# Substitutions in an antibody Fv directed at a Pseudonocardiaceae helix-turn-helix protein

The target was a helix-turn-helix protein from Pseudonocardiaceae: MTVRLRVHVFDRMARAAGFRSDFQVAAAMGVNRSTVKRVKDGKLRPGPAFIGGALTALAPKKFEELFQVVDQERTE

The starting Fv, numbered sequentially along its heavy (H:) and light (L:) chains, with target residues left unprefixed, was: VH: QVQLQQSGGGLVQPGGSMKIFCAASGFTKRIPFMDWVRQSPEKGLEWVAEIFSFGDRTETYYAESVKGRFTITRDDSKSRMSLQMNSLRAEDTGIYYCSGILAEEEYWGQGTTVTVSS VL: DIQLTQTPLSLPVSLGDQASISCRSSQSLKESEDVYNLHWYLQKPGQSPKLLIYKASNRASGVPDRFSGSGSGTDFTLKISSVEAEDLGVYFCSQDLERITFGGGTKLEIK

The predicted pose of the binder on its target:
Amino acid sequence: MTVRLRVHVFDRMARAAGFRSDFQVAAAMGVNRSTVKRVKDGKLRPGPAFIGGALTALAPKKFEELFQVVDQERTE
Amino acid sequence: QVQLQQSGGGLVQPGGSMKIFCAASGFTKRIPFMDWVRQSPEKGLEWVAEIFSFGDRTETYYAESVKGRFTITRDDSKSRMSLQMNSLRAEDTGIYYCSGILAEEEYWGQGTTVTVSS
Amino acid sequence: DIQLTQTPLSLPVSLGDQASISCRSSQSLKESEDVYNLHWYLQKPGQSPKLLIYKASNRASGVPDRFSGSGSGTDFTLKISSVEAEDLGVYFCSQDLERITFGGGTKLEIK
């Protein structure tokens, strides 16, 4: 079990919250811009700091709006 | 009505100082990032400064051409952003706009003219 | 800094024509997969700029369907399918992948 970022939702919620770029949303989340880029590109799984920062800065109604819980063990 | 309303500006001599303002009215939440952008015939649209406020954190960012001379500040009790401009030069002449994004909408003030001339 | 070059500088049209404006950046504006930090504004005389298209292809609220944006990487295009009188003015592209910069503008005017 792991989580993936719903990138298009993240981008829409960032703009709704008043952040026009990954730089601005990273500042609000308290993480490096490179971390946001790597998570959005699928090159880094969201860690606790990313998840906590995103929930705080974007304030989704529920976790599943921003993140998808996926099953790593689907392949038999 | 939700809008950014600007005030201040006018004529000032080189080396002088001026302060311009941008007031947010009708907004239900604080705009986290606010910017100043200026416009002149010579350089077109040029970003000047940005202020970020989130929780107790405030961060400011400046274009190299104005760093050390301009100071952006924010007074949340008045829903107002300010730009203090010191050591003004002829190349600072232009129309100054404030802008920000909230609720997926981008807002711009009406513009404030700053003229630096002898 | 990322430089944006717009062409043409002036675009004379007749009402009803299709118009196409180009913006080229000095480096890729890709923020993430299929996301490009290139935006389009219209400024009418005596007014502040107004957002038309954000992130290359998304129309801002209230912008008519005749406006569309496309492109990727370093090359972007704004199209107006049938020019109306209210569309006249100066169009700017901008980027905010890094420090905000603007293109030099394209004046859309009646020939």
């Amino acid at each position: 079990m792991t989580v993936r970022l719903r990138v298009h939702v993240f981008d829409r919620m960032a703009r709704a919250a008043g952040f026009r770029s990954d730089f601005q949303v990273a500042a609000a989340m308290g993480v490096n811009r490179s971390t946001v880029k790597r998570v959005k590109d699928g090159k880094l799984r969201p860690g606790p700091a990313f998840i906590g920062g995103a929930l705080t800065a974007l304030a989704p109604k529920k976790f599943e709006e921003l993140f998808q819980v996926v099953d790593q063990e689907r392949t038999e | 009505q939700v809008q950014l309303q600007q005030s201040g500006g006018g004529l000032v001599q080189p080396g002088g100082s001026m302060k311009i303002f941008c007031a947010a009215s009708g907004f239900t939440k604080r705009i986290p990032f606010m910017d100043w952008v200026r416009q002149s015939p010579e350089k077109g649209l040029e970003w000047v400064a940005e202020i970020f406020s989130f929780g107790d954190r405030t961060e400011t960012y400046y274009a190299e051409s104005v760093k050390g001379r301009f100071t952006i500040t924010r007074d949340d009790s008045k829903s107002r952003m300010s730009l203090q401009m010191n050591s003004l030069r002829a190349e600072d002449t232009g129309i100054y706009y404030c802008s920000g994004i909230l609720a997926e909408e981008e807002y711009w003030g009406q513009g404030t003219t700053v003229t630096v001339s002898s | 800094d990322i430089q944006l070059t717009q062409t043409p500088l002036s675009l004379p049209v007749s009402l009803g024509d299709q118009a196409s404006i180009s913006c080229r950046s000095s480096q890729s504006l890709k923020e993430s997969e299929d996301v490009y930090n290139l935006h389009w504004y219209l400024q009418k005389p005596g007014q502040s700029p107004k957002l038309l298209i954000y992130k290359a292809s998304n129309r801002a609220s209230g912008v008519p369907d005749r406006f569309s944006g496309s492109g990727s990487g370093t090359d972007f295009t704004l199209k107006i399918s049938s020019v109306e009188a209210e569309d006249l003015g100066v169009y700017f592209c901008s980027q905010d992948l890094e420090r905000i910069t603007f293109g030099g503008g394209t004046k859309l005017e009646i020939k």

All structures and effects on binding were computed predictions, presumably reasonable but never measured.

## Step 1: L:S32V and L:Y54A

When L:S32V and L:Y54A were examined together, predicted binding was greatly diminished. L:S32 in CDR-L1 had rested against K40, and framework residue L:Y54 against R15. The variant could not be placed reliably on the target. Losing the serine hydroxyl or the aromatic surface beside R15 may have been responsible, and the starting design remained the running best.

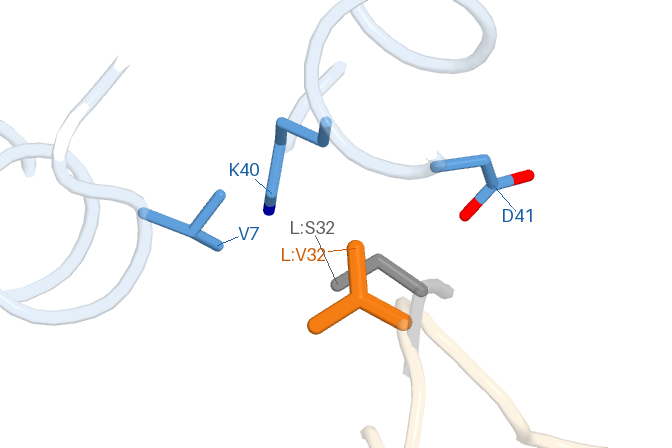
L:S32V, superposed on the earlier design's pose near V7, K40 and D41, with the old side chain gray, the new one orange and target residues blue. The close-ups each come from a single predicted structure, whose polar contacts are dashed; the text counts only contacts that most of the models share.

## Step 2: H:P32V and H:E106Q

The H:P32V and H:E106Q variant was predicted to bind less avidly than the running best. H:P32 in CDR-H1 had lain against A17, G18 and F19, where a target helix ends in a loop, while H:E106 in CDR-H3 had formed salt bridges with R15 and R20. No dependable binding mode emerged, so the loss of proline rigidity could not be separated from that of negative charge. Both substitutions were discarded.

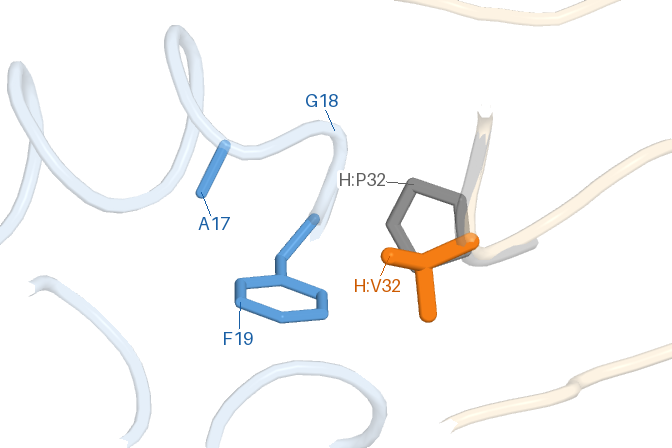
H:P32V beside A17, G18 and F19.

## Step 3: L:K30E

Adding L:K30E was expected to make binding tighter. The CDR-L1 lysine had made no persistent contact, and the glutamate only grazed K37. So light a contact explained little, although reversing the charge plausibly suited a target surface bearing R33, K37 and K40. L:K30E entered the running best.

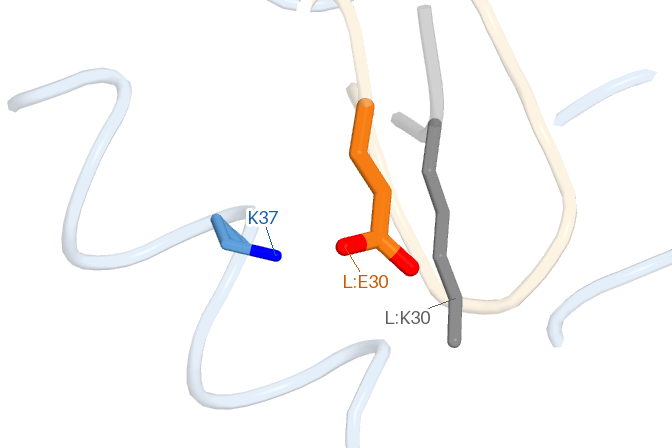
L:K30E near K37.

## Step 4: H:R57L

The computed change in binding for H:R57L was a decrease. From CDR-H2, the arginine had hydrogen-bonded to the backbone of the helical residues A27 and A28. Leucine, whose side chain cannot donate hydrogen bonds, merely brushed A27. Nearby, H:F54 exchanged its contact with T56 for one with A28. Nonpolar contact apparently could not replace the polar anchor, and arginine was retained.

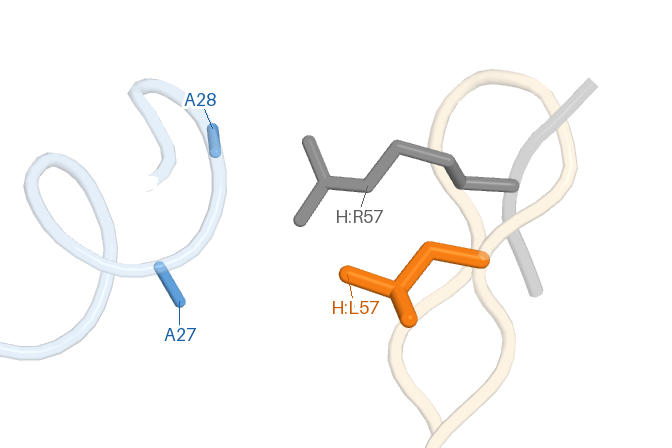
H:R57L beside A27 and A28.

## Step 5: H:F33G and H:S99Y

As a result of H:F33G and H:S99Y, predicted affinity was neither appreciably gained nor lost. H:F33 in CDR-H1 had packed against F19 and Q24, whereas glycine scarcely reached Q24. In CDR-H3, tyrosine packed against R20, which serine had only skimmed. H:F52 gained contact with F19 and Q24, and H:F54 with F19, while L:E31 lost its salt bridge to K40. The new aromatic contacts may have offset the missing ring, but the running best was unchanged.

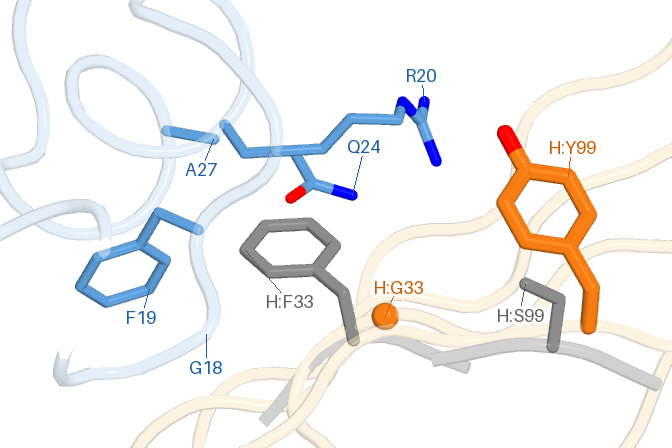
H:F33G and H:S99Y with G18, F19, R20, Q24 and A27.

## Step 6: L:E31D

According to the structural model, L:E31D greatly decreased binding. The CDR-L1 glutamate had hydrogen-bonded to the backbone of D22 and formed a salt bridge with K40. Aspartate lost both interactions and paired with R33 instead, yet remained against the like-charged D22. Being one methylene shorter, it probably bore the repulsion without reaching the compensating hydrogen bond. Glutamate was kept.

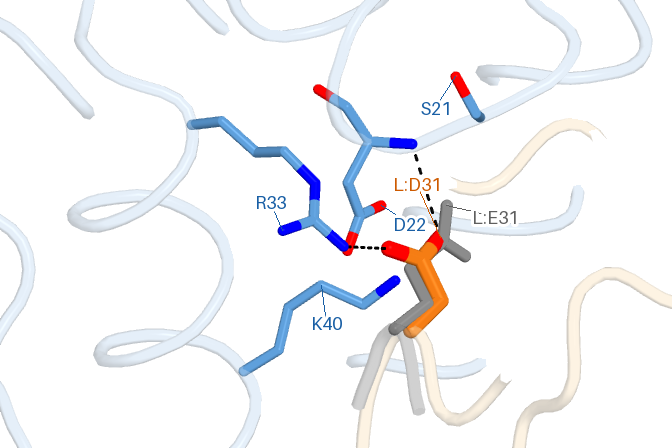
L:E31D among S21, D22, R33 and K40.

## Step 7: H:L102S and L:E31R

Together, H:L102S and L:E31R greatly diminished predicted binding. H:L102 in CDR-H3 had only lightly touched G18, whereas L:E31 had engaged D22 and K40. Arginine might have complemented D22, but it could not accept a backbone hydrogen bond and would have brought positive charge towards K40. This remained conjecture, since the pair gave no trustworthy model of the complex. Neither was kept.

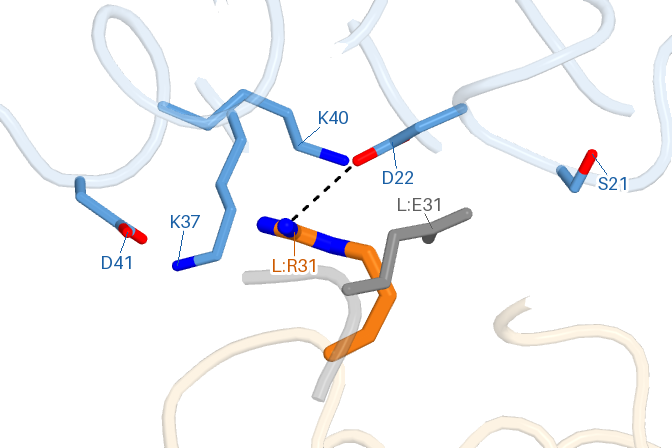
L:E31R near S21, D22, K37, K40 and D41.

## Step 8: H:R57M and L:E98M

The variant carrying H:R57M and L:E98M was likely to bind less avidly than the running best. Methionine at H:57 only grazed A27 and A28, without the arginine's hydrogen bonds. In CDR-L3, L:E98 had formed a salt bridge with R33, and its replacement made no lasting contact. Gains elsewhere, including a hydrogen bond from L:S32 to K40, apparently did not compensate for these polar losses, and the pair was dropped.

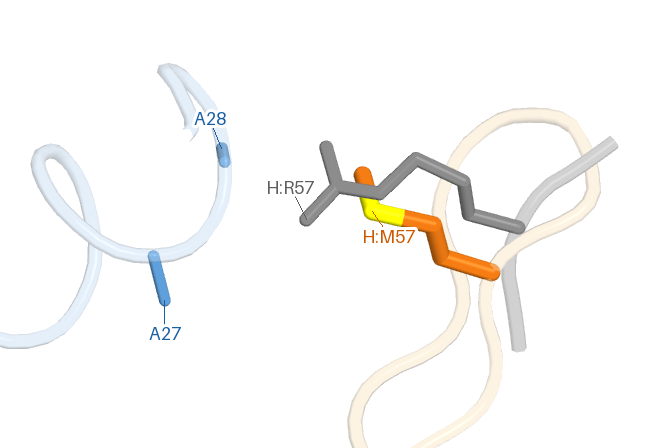
H:R57M beside A27 and A28.

## Step 9: H:E104G and L:I100R

Introducing H:E104G and L:I100R was expected to tighten binding. H:E104 in CDR-H3 had packed against R15 and A16. Glycine instead hydrogen-bonded through its backbone to R15, including a main-chain pairing, perhaps because it let the loop approach more closely.

In CDR-L3, L:I100 had made no consistent contact, and arginine placed a like charge near R20, seemingly a liability. However, L:D96 gained a salt bridge to R20 as H:E106 lost its own. L:S32 also gained a hydrogen bond to K40, while L:E31 gave up its salt bridge there and packed against S21. Neither substitution could be credited alone, and both entered the running best.

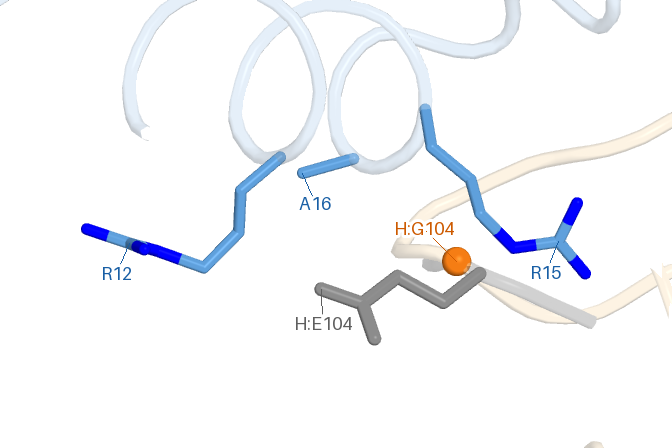
H:E104G with R12, R15 and A16.

## Step 10: H:R57A and L:R100I

For H:R57A with the reversion L:R100I, the computed change in binding was a large decrease. Alanine lost the hydrogen bonds to A27 and A28 and had no stable target contact. Isoleucine removed the like charge near R20, and H:E106 recovered its salt bridge there. The result was consistent with the earlier losses at H:57, although the reversion may have contributed. Both arginines stayed.

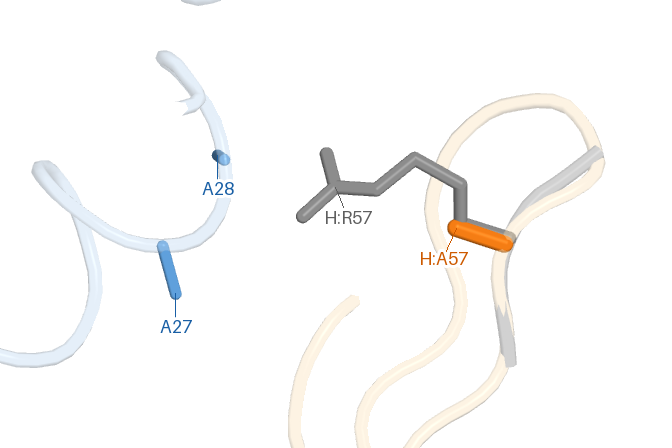
H:R57A near A27 and A28.

## Step 11: H:I101M and H:A103N

With H:I101M and H:A103N, both in CDR-H3, predicted affinity was gained. Isoleucine had packed against G18 and R20, and methionine extended this contact to R15 and F19. Its flexible, unbranched side chain plausibly followed the target loop more closely. Asparagine preserved the main-chain hydrogen bond that alanine had made with A16. The contacts thus pointed towards methionine, without isolating its effect, and both substitutions were carried forward.

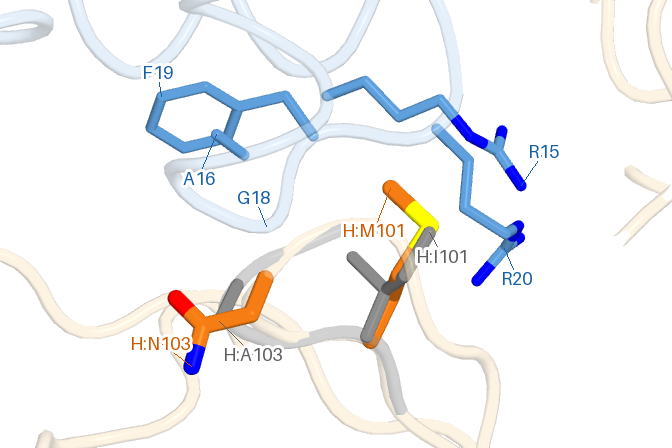
H:I101M and H:A103N with R15, A16, G18, F19 and R20.

## Step 12: H:M101W

In the model, H:M101W decreased binding. Tryptophan kept methionine's packing against R15, G18 and R20 and added a hydrogen bond to the R15 backbone, but lost F19. Elsewhere, L:E31 lost contact with S21. The rigid indole presumably fitted this loop less well despite its new bond, and methionine was retained.

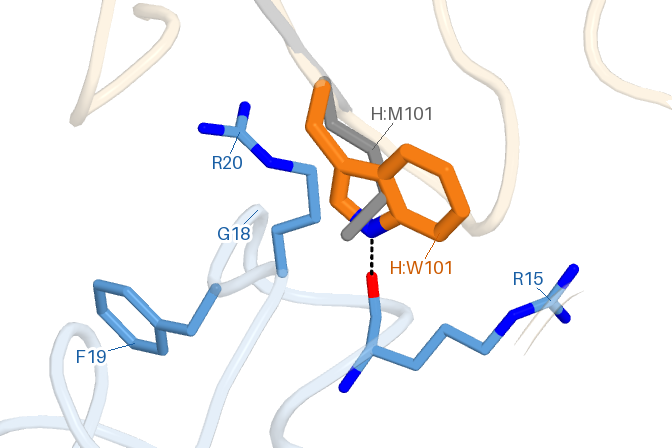
H:M101W against R15, G18, F19 and R20.

## Step 13: L:E31D and L:Y54N

The combination of L:E31D and L:Y54N greatly diminished predicted binding. Aspartate lost the glutamate's packing on S21 and D22 and its hydrogen bond to the D22 backbone. It formed a salt bridge with K40 but lay near the acidic D11 and D22, and L:S32 lost its hydrogen bond to K40. At L:54, asparagine kept tyrosine's contact with R15 and added a hydrogen bond. Step 6 suggested that aspartate alone could account for the decline. Neither substitution was adopted.

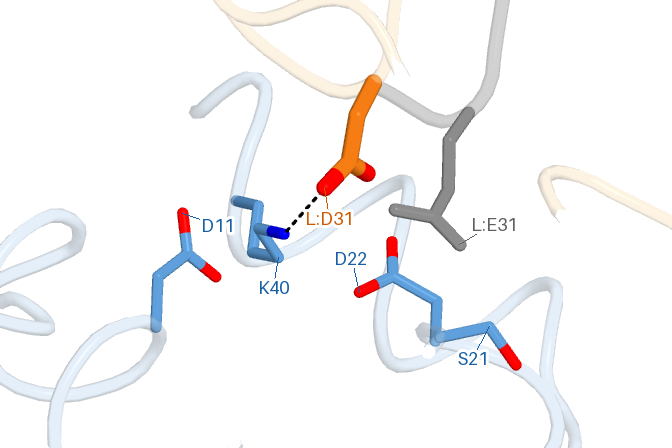
L:E31D among D11, S21, D22 and K40.

## Step 14: H:L102Q and H:E106R

The H:L102Q and H:E106R variant was predicted to bind far less avidly than the running best. Leucine had skimmed A16, A17 and G18, whereas glutamine grazed only A16. H:E106 had by then only marginal contact with R20, but arginine put a positive charge beside it, where L:R100 already lay. Although L:D96 gained packing against R20, repulsion was a plausible cause, with the loss of leucine possibly contributing. The pair was discarded.

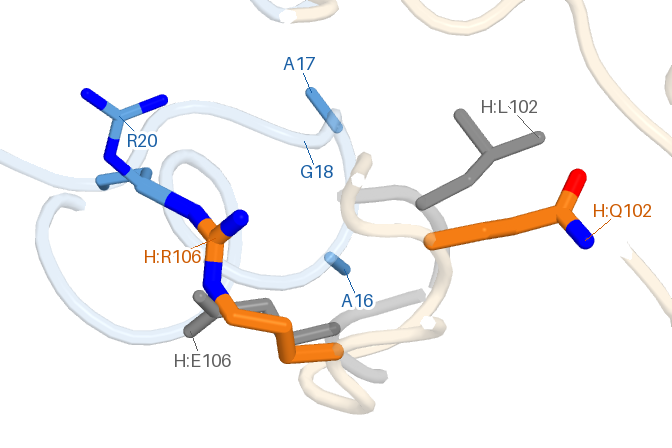
H:L102Q and H:E106R near A16, A17, G18 and R20.

## Step 15: H:F33L and L:K55R

Adding H:F33L and L:K55R was expected to weaken binding. Leucine retained phenylalanine's contact with Q24 but lost F19, against which H:F52 and H:F54 then packed. In CDR-L2, lysine had lightly touched R20 and S21, and arginine formed a salt bridge with D22. However, H:E50 lost its salt bridge to R20, and H:Y61 its packing on F23. Since step 5 had tolerated removal of the H:F33 ring, these indirect losses may have mattered more. Neither substitution was kept.

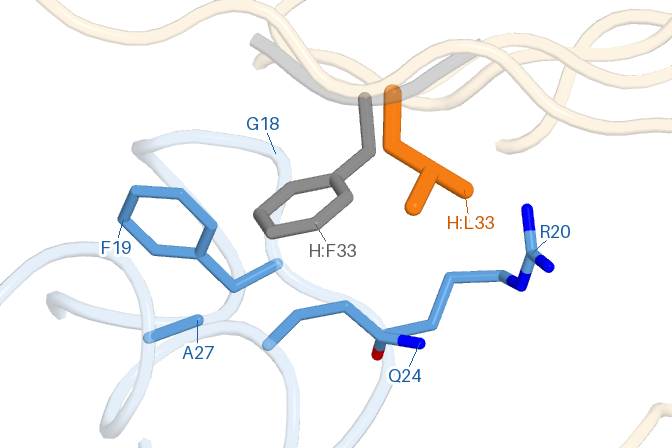
H:F33L with G18, F19, R20, Q24 and A27.

## The final design and the preferences of the target

The best design overall came from step 11 and carried L:K30E, L:I100R, H:I101M, H:A103N and H:E104G. It had a confidently modelled interface and was predicted to bind far better than the starting Fv.

Its sequence was: VH: QVQLQQSGGGLVQPGGSMKIFCAASGFTKRIPFMDWVRQSPEKGLEWVAEIFSFGDRTETYYAESVKGRFTITRDDSKSRMSLQMNSLRAEDTGIYYCSGMLNGEEYWGQGTTVTVSS VL: DIQLTQTPLSLPVSLGDQASISCRSSQSLEESEDVYNLHWYLQKPGQSPKLLIYKASNRASGVPDRFSGSGSGTDFTLKISSVEAEDLGVYFCSQDLERRTFGGGTKLEIK

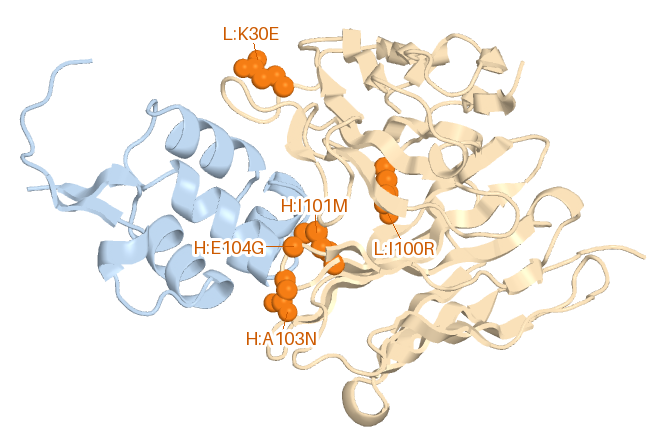
The final complex, with the target pale blue, the binder pale orange and side chains that differ from the start shown as orange spheres.

The predictions favored polar side chains long enough to reach the target backbone: arginine at H:57 for A27 and A28, and glutamate at L:31 for D22. Along R15 to R20, they favored flexible methionine at H:101, with H:G104 and H:N103 making main-chain hydrogen bonds, although these residues were introduced in pairs. Glutamate was preferred to lysine at L:30, near K37.

The acidic H:D35, H:E50 and L:D96 held R20, while the aromatic H:F33, H:F52, H:F54 and H:Y61 covered F19, F23, Q24, A27, A28, T56 and A57. H:P32, L:S32 and L:Y54 added contacts with the G18 loop, K40 and R15, respectively. None of these positions was tested alone.

The predictions argued against nonpolar residues at H:57, aspartate at L:31 and tryptophan at H:101. Less certainly, they disfavored replacing H:L102 with a polar residue or removing the negative charge at H:106. A new salt bridge or hydrogen bond did not by itself improve predicted binding when established contacts were lost with it.